Engineer: The target is a PDZ domain-containing protein from Acidobacteriota, possibly a single domain of it: MPSYADSSDGLKLDGVREGSPAEKAGLKAGDKVVKLAGRDVRNVYDYTQALSEMKAGQEYEVEVLRDGQRLTFKITPAVRK

The starting antibody Fv, numbered sequentially along each chain, is: VH: QVQLVQSGAEVKKPGSSVKVSCKASGGPISDLRISWVRQAPGQGLEWMGWILAILGTDNYAQKFQGRVIITADESSNTAYMELNSLKSEDTAVYYCAKTMLVLDDIPRGLSFIGLSIWGQGTMVTVSS VL: DIVLTQTPLSLPVSLGDQASISCRSSQSVVDSEGINYLHWYLQKPGQSPKLLIYKASNRASGVPDRFSGSGSGTDFTLKISRVEAEDLGVYFCSQSLGDPSITFGAGTKLELK

Predicted starting complex, target first:
């Protein structure tokens, strides 16, 4: 059972790049990523593992904790030219 | 909000070692990329190295390779910087600082960039 | 190591002046995506440095909009549109493109005439 304690259970973002797809999808500085592309995210290691399995052009869900609330956003990794 | 609190000032003799502590609150130290930066009196900033314990990675500036050891202790939520074979030119304020983590475009992912949160500094004086 | 050269090293001003500080890197600090890994810090007397600008032009949280950063590649500028007393101190540029290696400029002291 996942824990919602404010310890190492999530990856806190210090910023989100202005104009990025993540910002436009609703992600903000201070969000704590707890799930990405179906994988639980407890830290930067889990985040990098989830990211490595994602494909450009496919829609994925990201879940964050923001001010004690769990929010879900949809993101589509950009196709890089 | 993460805060970093450092150990107190130290006076050391040449040839000895110093170990400065940096205690984190507001989050686990192992999830943070912690840099150590020093500043000699009246001088600029000099990066010494960083640690990111959850990934098992660290790096040291070439100048300090072999003299500095940076560690993190998860049980005390504290990072340490140990500088050995001290000389008078090692007299400086030593800072720990958290690297800012910014979400860039996916698939690019995360960037570790500037030093967003700094400890208060620890004065280390090396004199005979 | 990437060397950062700041000019001027000392910048005397009157309150209300516009101020401009230059940072030149010995090699490009822009990545293949066009992102500039050049950052600016302010260290006020007796205090730790504080991040002002990251990635050339992004203001850190709580930094007033009178601070702006510009430039790309090897030439970067920090501008203060109207200097206030709390802006006095030493400004450092820093690069992190050579991550894991970080370097700093020598600093620019912004001080009253």
């Amino acid at each position: 059972m996942p824990s919602y304690a404010d310890s190492s259970d999530g990856l806190k973002l210090d910023g989100v790049r202005e104009g990025s797809p993540a910002e436009k999808a609703g992600l903000k500085a201070g969000d704590k990523v707890v799930k990405l592309a179906g994988r639980d995210v407890r830290n930067v290691y889990d985040y990098t593992q989830a990211l490595s399995e994602m494909k450009a052009g496919q829609e994925y869900e990201v879940e964050v904790l923001r001010d004690g609330q769990r929010l879900t956003f949809k993101i589509t990794p950009a196709v890089r030219k | 909000q993460v805060q970093l609190v450092q150990s107190g000032a130290e006076v050391k003799k040449p040839g000895s070692s110093v170990k400065v502590s940096c205690k984190a609150s507001g989050g686990p130290i192992s999830d943070l990329r912690i840099s150590w930066v020093r500043q000699a009196p009246g001088q600029g900033l000099e990066w010494m190295g960083w640690i990111l314990a959850i990934l098992g990675t660290d790096n040291y500036a070439q100048k300090f390779q072999g003299r500095v050891i940076i560690t993190a202790d998860e049980s005390s939520n504290t990072a340490y910087m140990e500088l050995n074979s001290l000389k008078s030119e090692d007299t400086a304020v030593y800072y720990c600082a958290k690297t800012m983590l910014v979400l860039d475009d996916i698939p690019r992912g995360l960037s570790f960039i500037g030093l967003s949160i700094w400890g208060q500094g620890t004065m280390v004086t090396v004199s005979s | 190591d990437i060397v950062l050269t700041q000019t001027p090293l000392s910048l005397p001003v009157s309150l209300g002046d516009q101020a401009s500080i230059s940072c030149r890197s010995s090699q490009s600090v822009v990545d293949s995506e066009g992102i500039n890994y050049l950052h600016w810090y302010l260290q006020k007397p007796g205090q730790s440095p504080k991040l002002l600008i990251y990635k050339a032009s992004n203001r850190a949280s709580g930094v007033p909009d009178r601070f702006s950063g510009s430039g790309s590649g090897t030439d970067f500028t920090l501008k203060i549109s109207r200097v206030e007393a709390e802006d006095l101190g030493v400004y450092f540029c820093s690069q992190s493109l050579g991550d894991p290696s970080i370097t700093f400029g020598a600093g620019t002291k912004l001080e009253l005439k």

Analyst: All structures and binding outcomes here are computed predictions, not assay measurements.

Engineer: Is the variant with VH leucine 101 to histidine, VH proline 107 to tryptophan and VL glutamate 33 to tyrosine better, worse or the same?

Analyst: Predicted to be worse, with no reliable placement on the target. In CDR-H3, VH Leu101 rests against target Leu11 and hydrogen-bonds through its backbone to target Asp14 and Gly15. VL Glu33 forms a salt bridge with target Arg80, which tyrosine cannot do. Any of these mutations could be responsible.

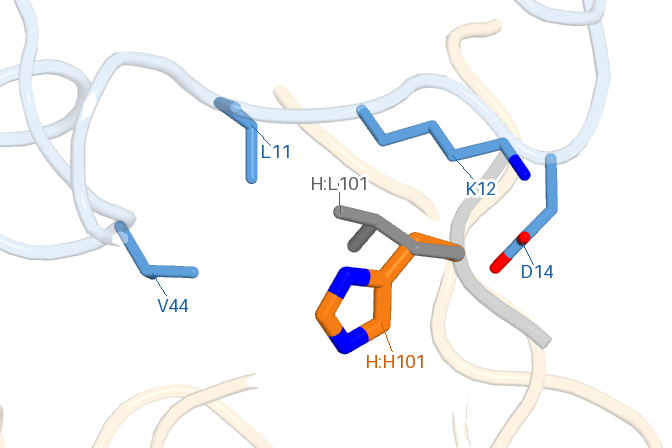
VH leucine 101 to histidine near target Leu11 and Asp14, with the old side chain gray, the new one orange and target residues blue. These views use one predicted model apiece and draw its polar contacts as dashes; a bond that most other predictions lack is treated as absent in the text.

Engineer: Do VH methionine 100 to valine and leucine 101 to methionine strengthen, weaken or preserve binding?

Analyst: They weaken it, by this estimate. VH Val100 loses methionine's contact with target Asp14, while VH Met101 gives up leucine's packing and backbone bonds and only grazes target Val44. The antibody shifts, and VH Leu103 gains target Tyr47 but loses its bond to Gly15. Disrupted backbone pairing is the likely cost.

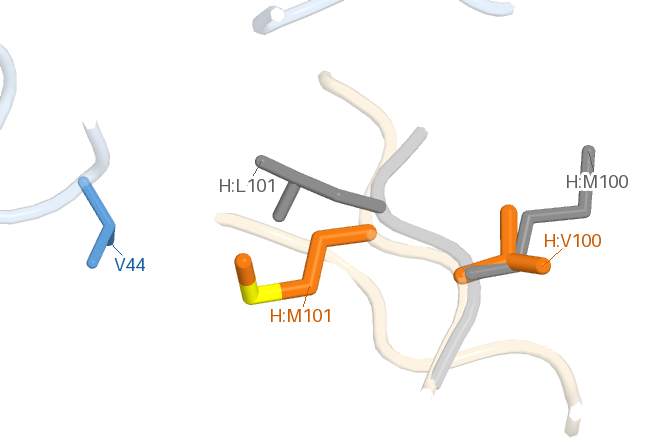
VH methionine 100 to valine and leucine 101 to methionine near target Val44, with the old binder laid onto the new pose.

Engineer: Do VH proline 28 to tyrosine, leucine 52 to aspartate and leucine 55 to phenylalanine improve binding, or are they a liability?

Analyst: A large predicted liability, leaving the binding position uncertain. Originally VH Pro28 touches target Ser8, and both CDR-H2 leucines cover target Val44, with VH Leu55 also reaching Tyr45. A charge beside that hydrophobic patch may be costly, though the new rings could also contribute.

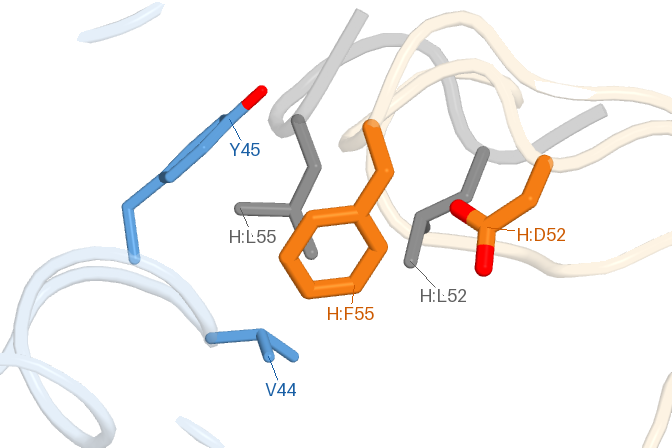
VH leucine 52 to aspartate and leucine 55 to phenylalanine near target Val44 and Tyr45.

Engineer: How do VH isoleucine 54 to leucine, leucine 103 to tyrosine and aspartate 105 to tyrosine compare with the working design?

Analyst: Far worse in the prediction, with no dependable complex. In the working design, VH Ile54 meets target Asn43, VH Leu103 nestles against target Leu13 and Ala22, and VH Asp105 pairs with target Arg17. The tyrosines may put a hydroxyl in nonpolar surroundings and remove a useful charge.

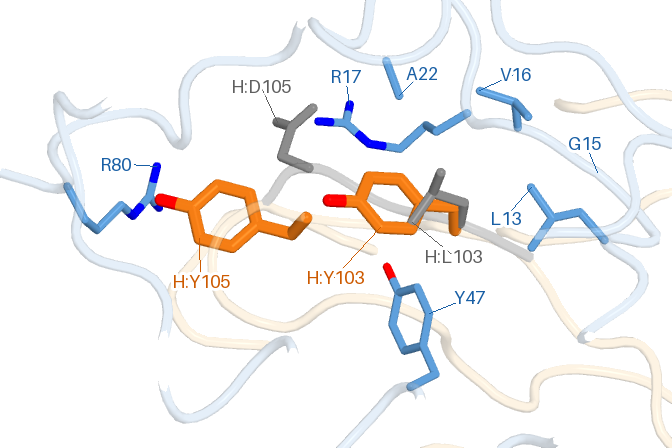
VH leucine 103 to tyrosine and aspartate 105 to tyrosine near target Leu13, Arg17 and Ala22, with the variant laid onto the earlier pose.

Engineer: What is your estimate for VH leucine 52 to methionine, leucine 103 to isoleucine and proline 107 to lysine?

Analyst: They roughly preserve predicted binding, so the working design stays. VH Met52 still covers target Val44. VH Ile103 keeps its backbone bonds to target Gly15 and Arg17, trading Ala22 for Tyr47. VH Lys107 brings positive charge near target Arg17, and the pose shifts. Salt bridges from VH Asp105 and VL Glu33 disappear, perhaps offset by new contacts, including a hydrogen bond to target Ser20.

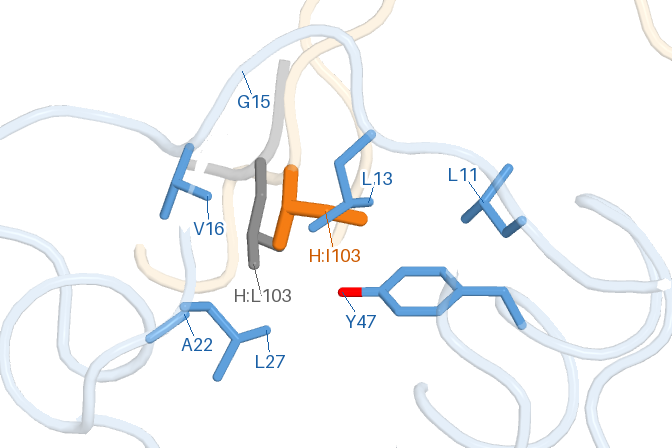
VH leucine 103 to isoleucine among target Leu13, Ala22 and Tyr47.

Engineer: Do VH aspartate 31 to tryptophan and methionine 100 to glycine help or hurt?

Analyst: They are predicted to hurt. In CDR-H1, VH Trp31 lies against target Asp9, Arg42 and Asn43, where aspartate made only light contact. But VH Gly100 has almost no hold on target Asp14, and its flexibility may loosen the loop. Extra contact in one place does not guarantee an overall gain.

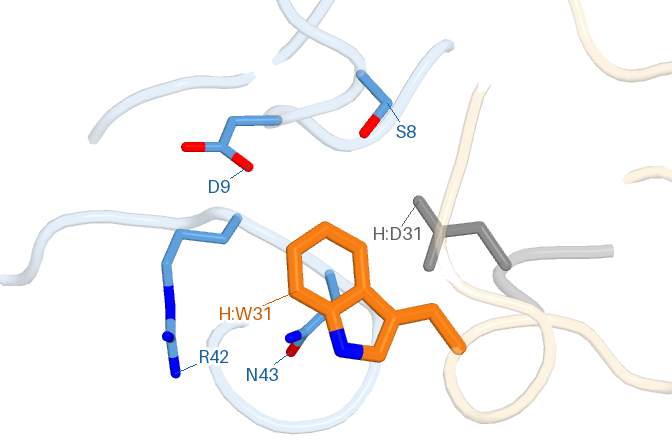
VH aspartate 31 to tryptophan near target Asp9, Arg42 and Asn43.

Engineer: Is the variant with VH isoleucine 54 to threonine and valine 102 to phenylalanine better, worse or the same?

Analyst: Predicted to be better, and it becomes the working design. VH Thr54 extends from target Asn43 to Val44 and Tyr45, a mixed surface that plausibly suits a small, partly polar residue. VH Phe102 keeps valine's contacts with target Gly15 and Val16 and adds Asp14. Glycine's lack of a side chain may leave room for the ring. Either mutation could supply the gain.

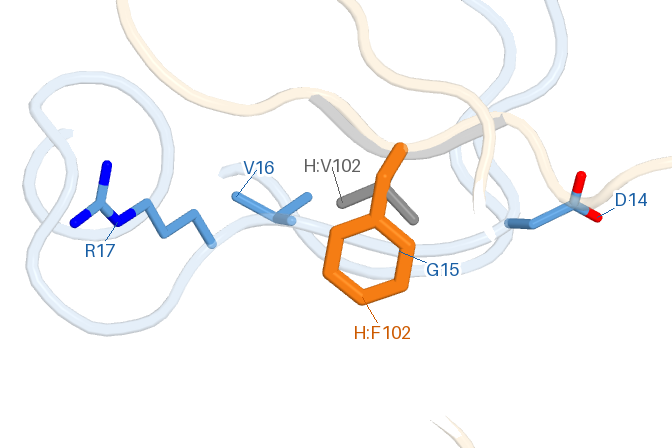
VH valine 102 to phenylalanine beside target Asp14, Gly15 and Val16.

Engineer: Do VH aspartate 31 to glycine, VH phenylalanine 102 to glutamine and VL serine 32 to aspartate strengthen, weaken or preserve binding?

Analyst: They weaken it, by this estimate. VH Gly31 only brushes target Asn43, and VH Gln102 exchanges target Asp14 for Arg17. VL Asp32 forms no lasting contact, although serine sat near target Arg80. VH Thr54 also loses target Val44. Reduced packing may explain the decline.

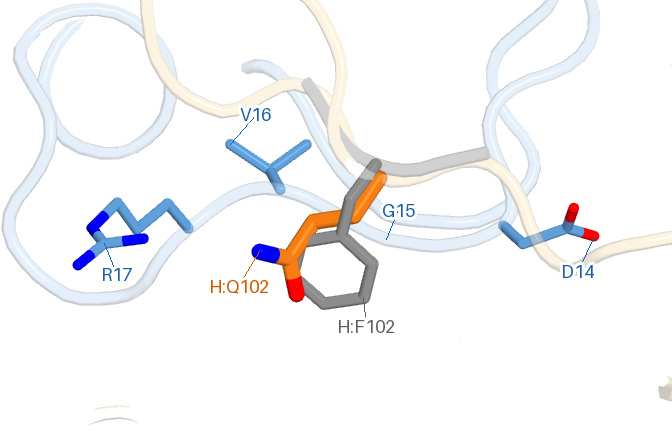
VH phenylalanine 102 to glutamine along target Asp14 to Arg17.

Engineer: Are VH proline 28 to glutamine, aspartate 31 to tyrosine and phenylalanine 102 to lysine an improvement or a liability?

Analyst: A large predicted liability, with no trustworthy pose. They alter the CDR-H1 contacts with target Ser8 and Asn43 and replace the ring covering target Asp14 to Val16. Lysine might be repelled by nearby target Arg17, but the cause is unresolved.

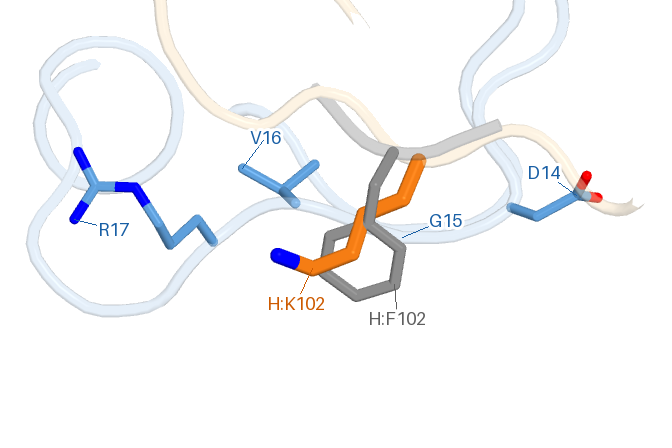
VH phenylalanine 102 to lysine near target Asp14, Val16 and Arg17.

Engineer: How does the variant with VH glycine 26 to asparagine, threonine 54 to alanine and leucine 103 to phenylalanine compare?

Analyst: Predicted to be about the same, so it is not kept. VH position 26 stays off the target, and VH Ala54 gives up most of threonine's contact. VH Phe103 retains leucine's contacts and backbone bonds and also reaches target Ile75. That site appears to have room for a nonpolar ring, though gains and losses may cancel.

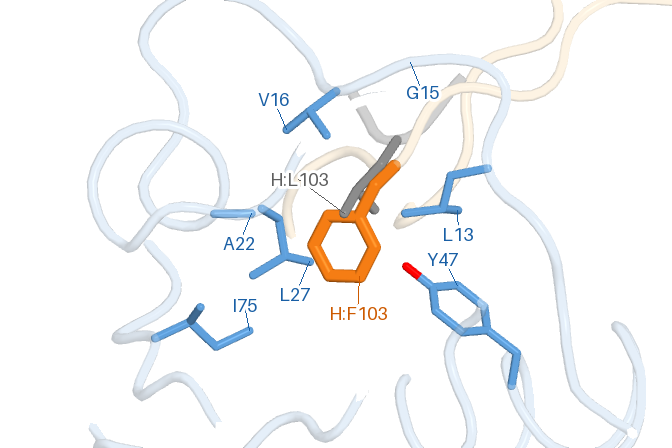
VH leucine 103 to phenylalanine among target Leu13, Ala22, Tyr47 and Ile75.

Engineer: What is your estimate for VH arginine 108 to leucine, VH serine 116 to asparagine and VL isoleucine 35 to aspartate?

Analyst: They strengthen predicted binding, and all carry forward. VH Arg108 merely skimmed target Leu51, whereas leucine settles against target Met54, Ile75 and Pro77 and hydrogen-bonds through its backbone to target Tyr47. VL Asp35 turns a packing contact with target Arg17 into a salt bridge. VH Asn116 just reaches target Asp14. Matching nonpolar to nonpolar and acid to base probably outweighs lost VH Ile106 contacts and the approach of VL Lys55 to target Arg17.

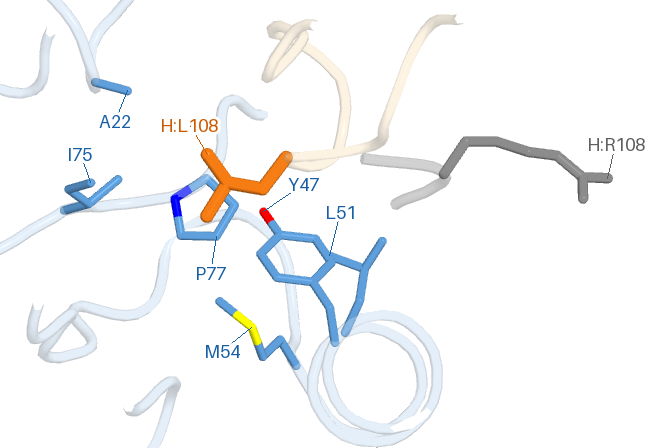
VH arginine 108 to leucine near target Met54, Ile75 and Pro77, with the old binder laid onto the new pose.

Engineer: Do VH aspartate 31 to valine, methionine 100 to histidine and aspartate 105 to leucine help or hurt?

Analyst: They are predicted to hurt badly, and the antibody cannot be placed reliably. VH Asp31 and Met100 had contacted target Asn43 and Asp14 respectively, while VH Asp105 lay against target Arg17 and Ser20. Leucine may suit that polar spot poorly, but the effects cannot be separated.

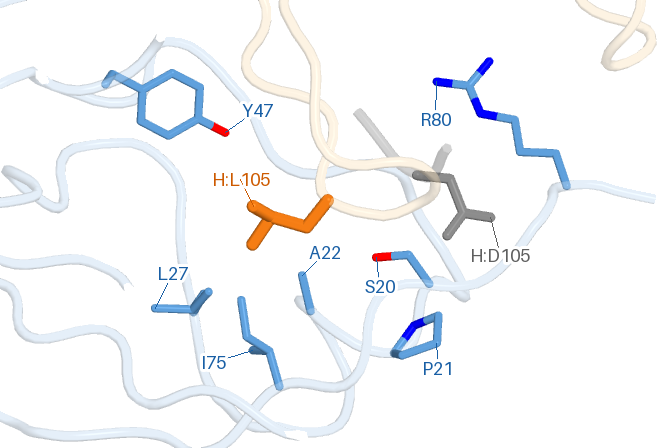
VH aspartate 105 to leucine near target Ser20, Pro21 and Ala22.

Engineer: Is the variant with VH phenylalanine 102 to threonine, aspartate 104 to glutamate and aspartate 105 to glutamate better, worse or the same?

Analyst: Predicted to be worse. VH Glu104 keeps the salt bridge to target Arg17, and VH Glu105 adds another. But VH Thr102 touches only target Gly15, losing Asp14 and Val16. Extra charge pairing apparently fails to make up for the ring, though the longer acids could carry their own cost.

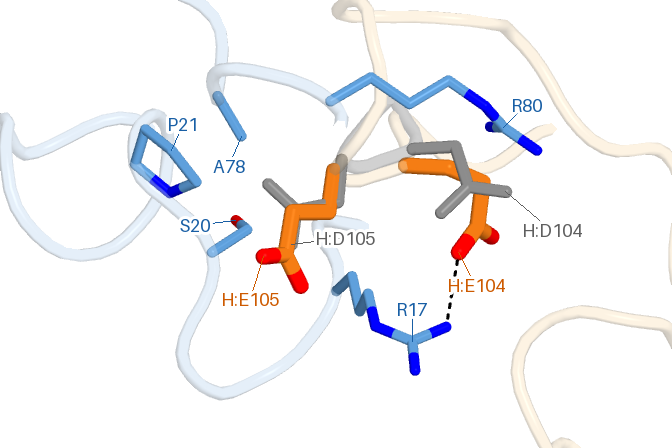
VH aspartate 104 to glutamate and aspartate 105 to glutamate near target Arg17, Ser20 and Pro21.

Engineer: Do VH threonine 99 to isoleucine and leucine 101 to isoleucine strengthen, weaken or preserve binding?

Analyst: They weaken it greatly, by this estimate. Yet VH Ile99 grazes target Asp14 as threonine did, and VH Ile101 keeps target Leu11 and the backbone bonds. Only the contact between VH Thr54 and target Val44 is lost, so the contacts don't explain a drop this large.

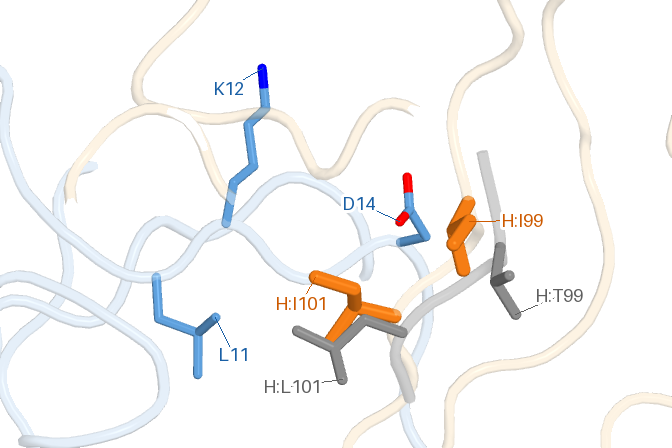
VH threonine 99 to isoleucine and leucine 101 to isoleucine near target Leu11, Lys12 and Asp14.

Engineer: Do VH serine 30 to glycine, threonine 99 to alanine and isoleucine 106 to proline improve binding, or are they a liability?

Analyst: They improve predicted binding and are kept. VH Pro106 sits against target Ala78, which isoleucine hardly reached, and may stiffen the loop. VH Ala99 still only skims target Asp14. VH Gly30 edges toward target Val44, perhaps helping neighbouring VH Asp31, which now contacts target Leu11 and Val44 and hydrogen-bonds to the latter's backbone. No single mutation can take the credit.

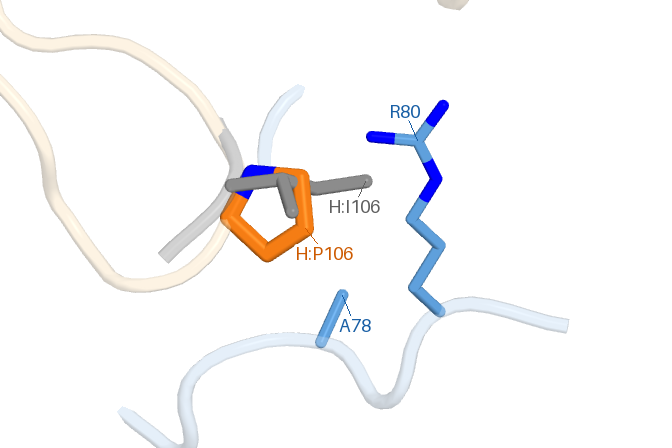
VH isoleucine 106 to proline near target Ala78 and Arg80.

Engineer: Which design is best overall?

Analyst: That last variant, predicted to bind far better than the start, with a confidently modelled interface: VH: QVQLVQSGAEVKKPGSSVKVSCKASGGPIGDLRISWVRQAPGQGLEWMGWILATLGTDNYAQKFQGRVIITADESSNTAYMELNSLKSEDTAVYYCAKAMLFLDDPPLGLSFIGLNIWGQGTMVTVSS VL: DIVLTQTPLSLPVSLGDQASISCRSSQSVVDSEGDNYLHWYLQKPGQSPKLLIYKASNRASGVPDRFSGSGSGTDFTLKISRVEAEDLGVYFCSQSLGDPSITFGAGTKLELK

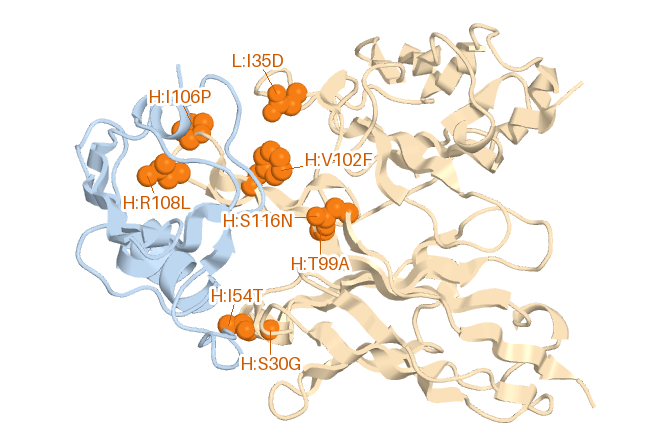
The final complex, with the target pale blue, the binder pale orange and side chains that differ from the start as orange spheres.

Engineer: What does this target want from a binder?

Analyst: The predictions favor a CDR-H3 whose backbone pairs with target Asp14, Gly15 and Arg17 through VH positions 101 and 103. They favor leucine at VH 101, phenylalanine at VH 102 and a nonpolar side chain at VH 103, where leucine, isoleucine and phenylalanine all appear to fit. VH Pro106, Leu108 and Leu110 cover further nonpolar surface, while VH Asp31, Thr54 and Leu55 surround target Val44.

They also favor complementary charges: VH Asp104, VL Glu33 and VL Asp35 around target Arg17, with VL Glu33 also reaching Arg80, and VH Lys98 opposite target Asp14.

They argue against polar replacements for VH Phe102, a charge at VH 52, and replacing VH Asp31, Met100, Leu101 or Asp105. Because every mutation comes in combination, these preferences remain inferences.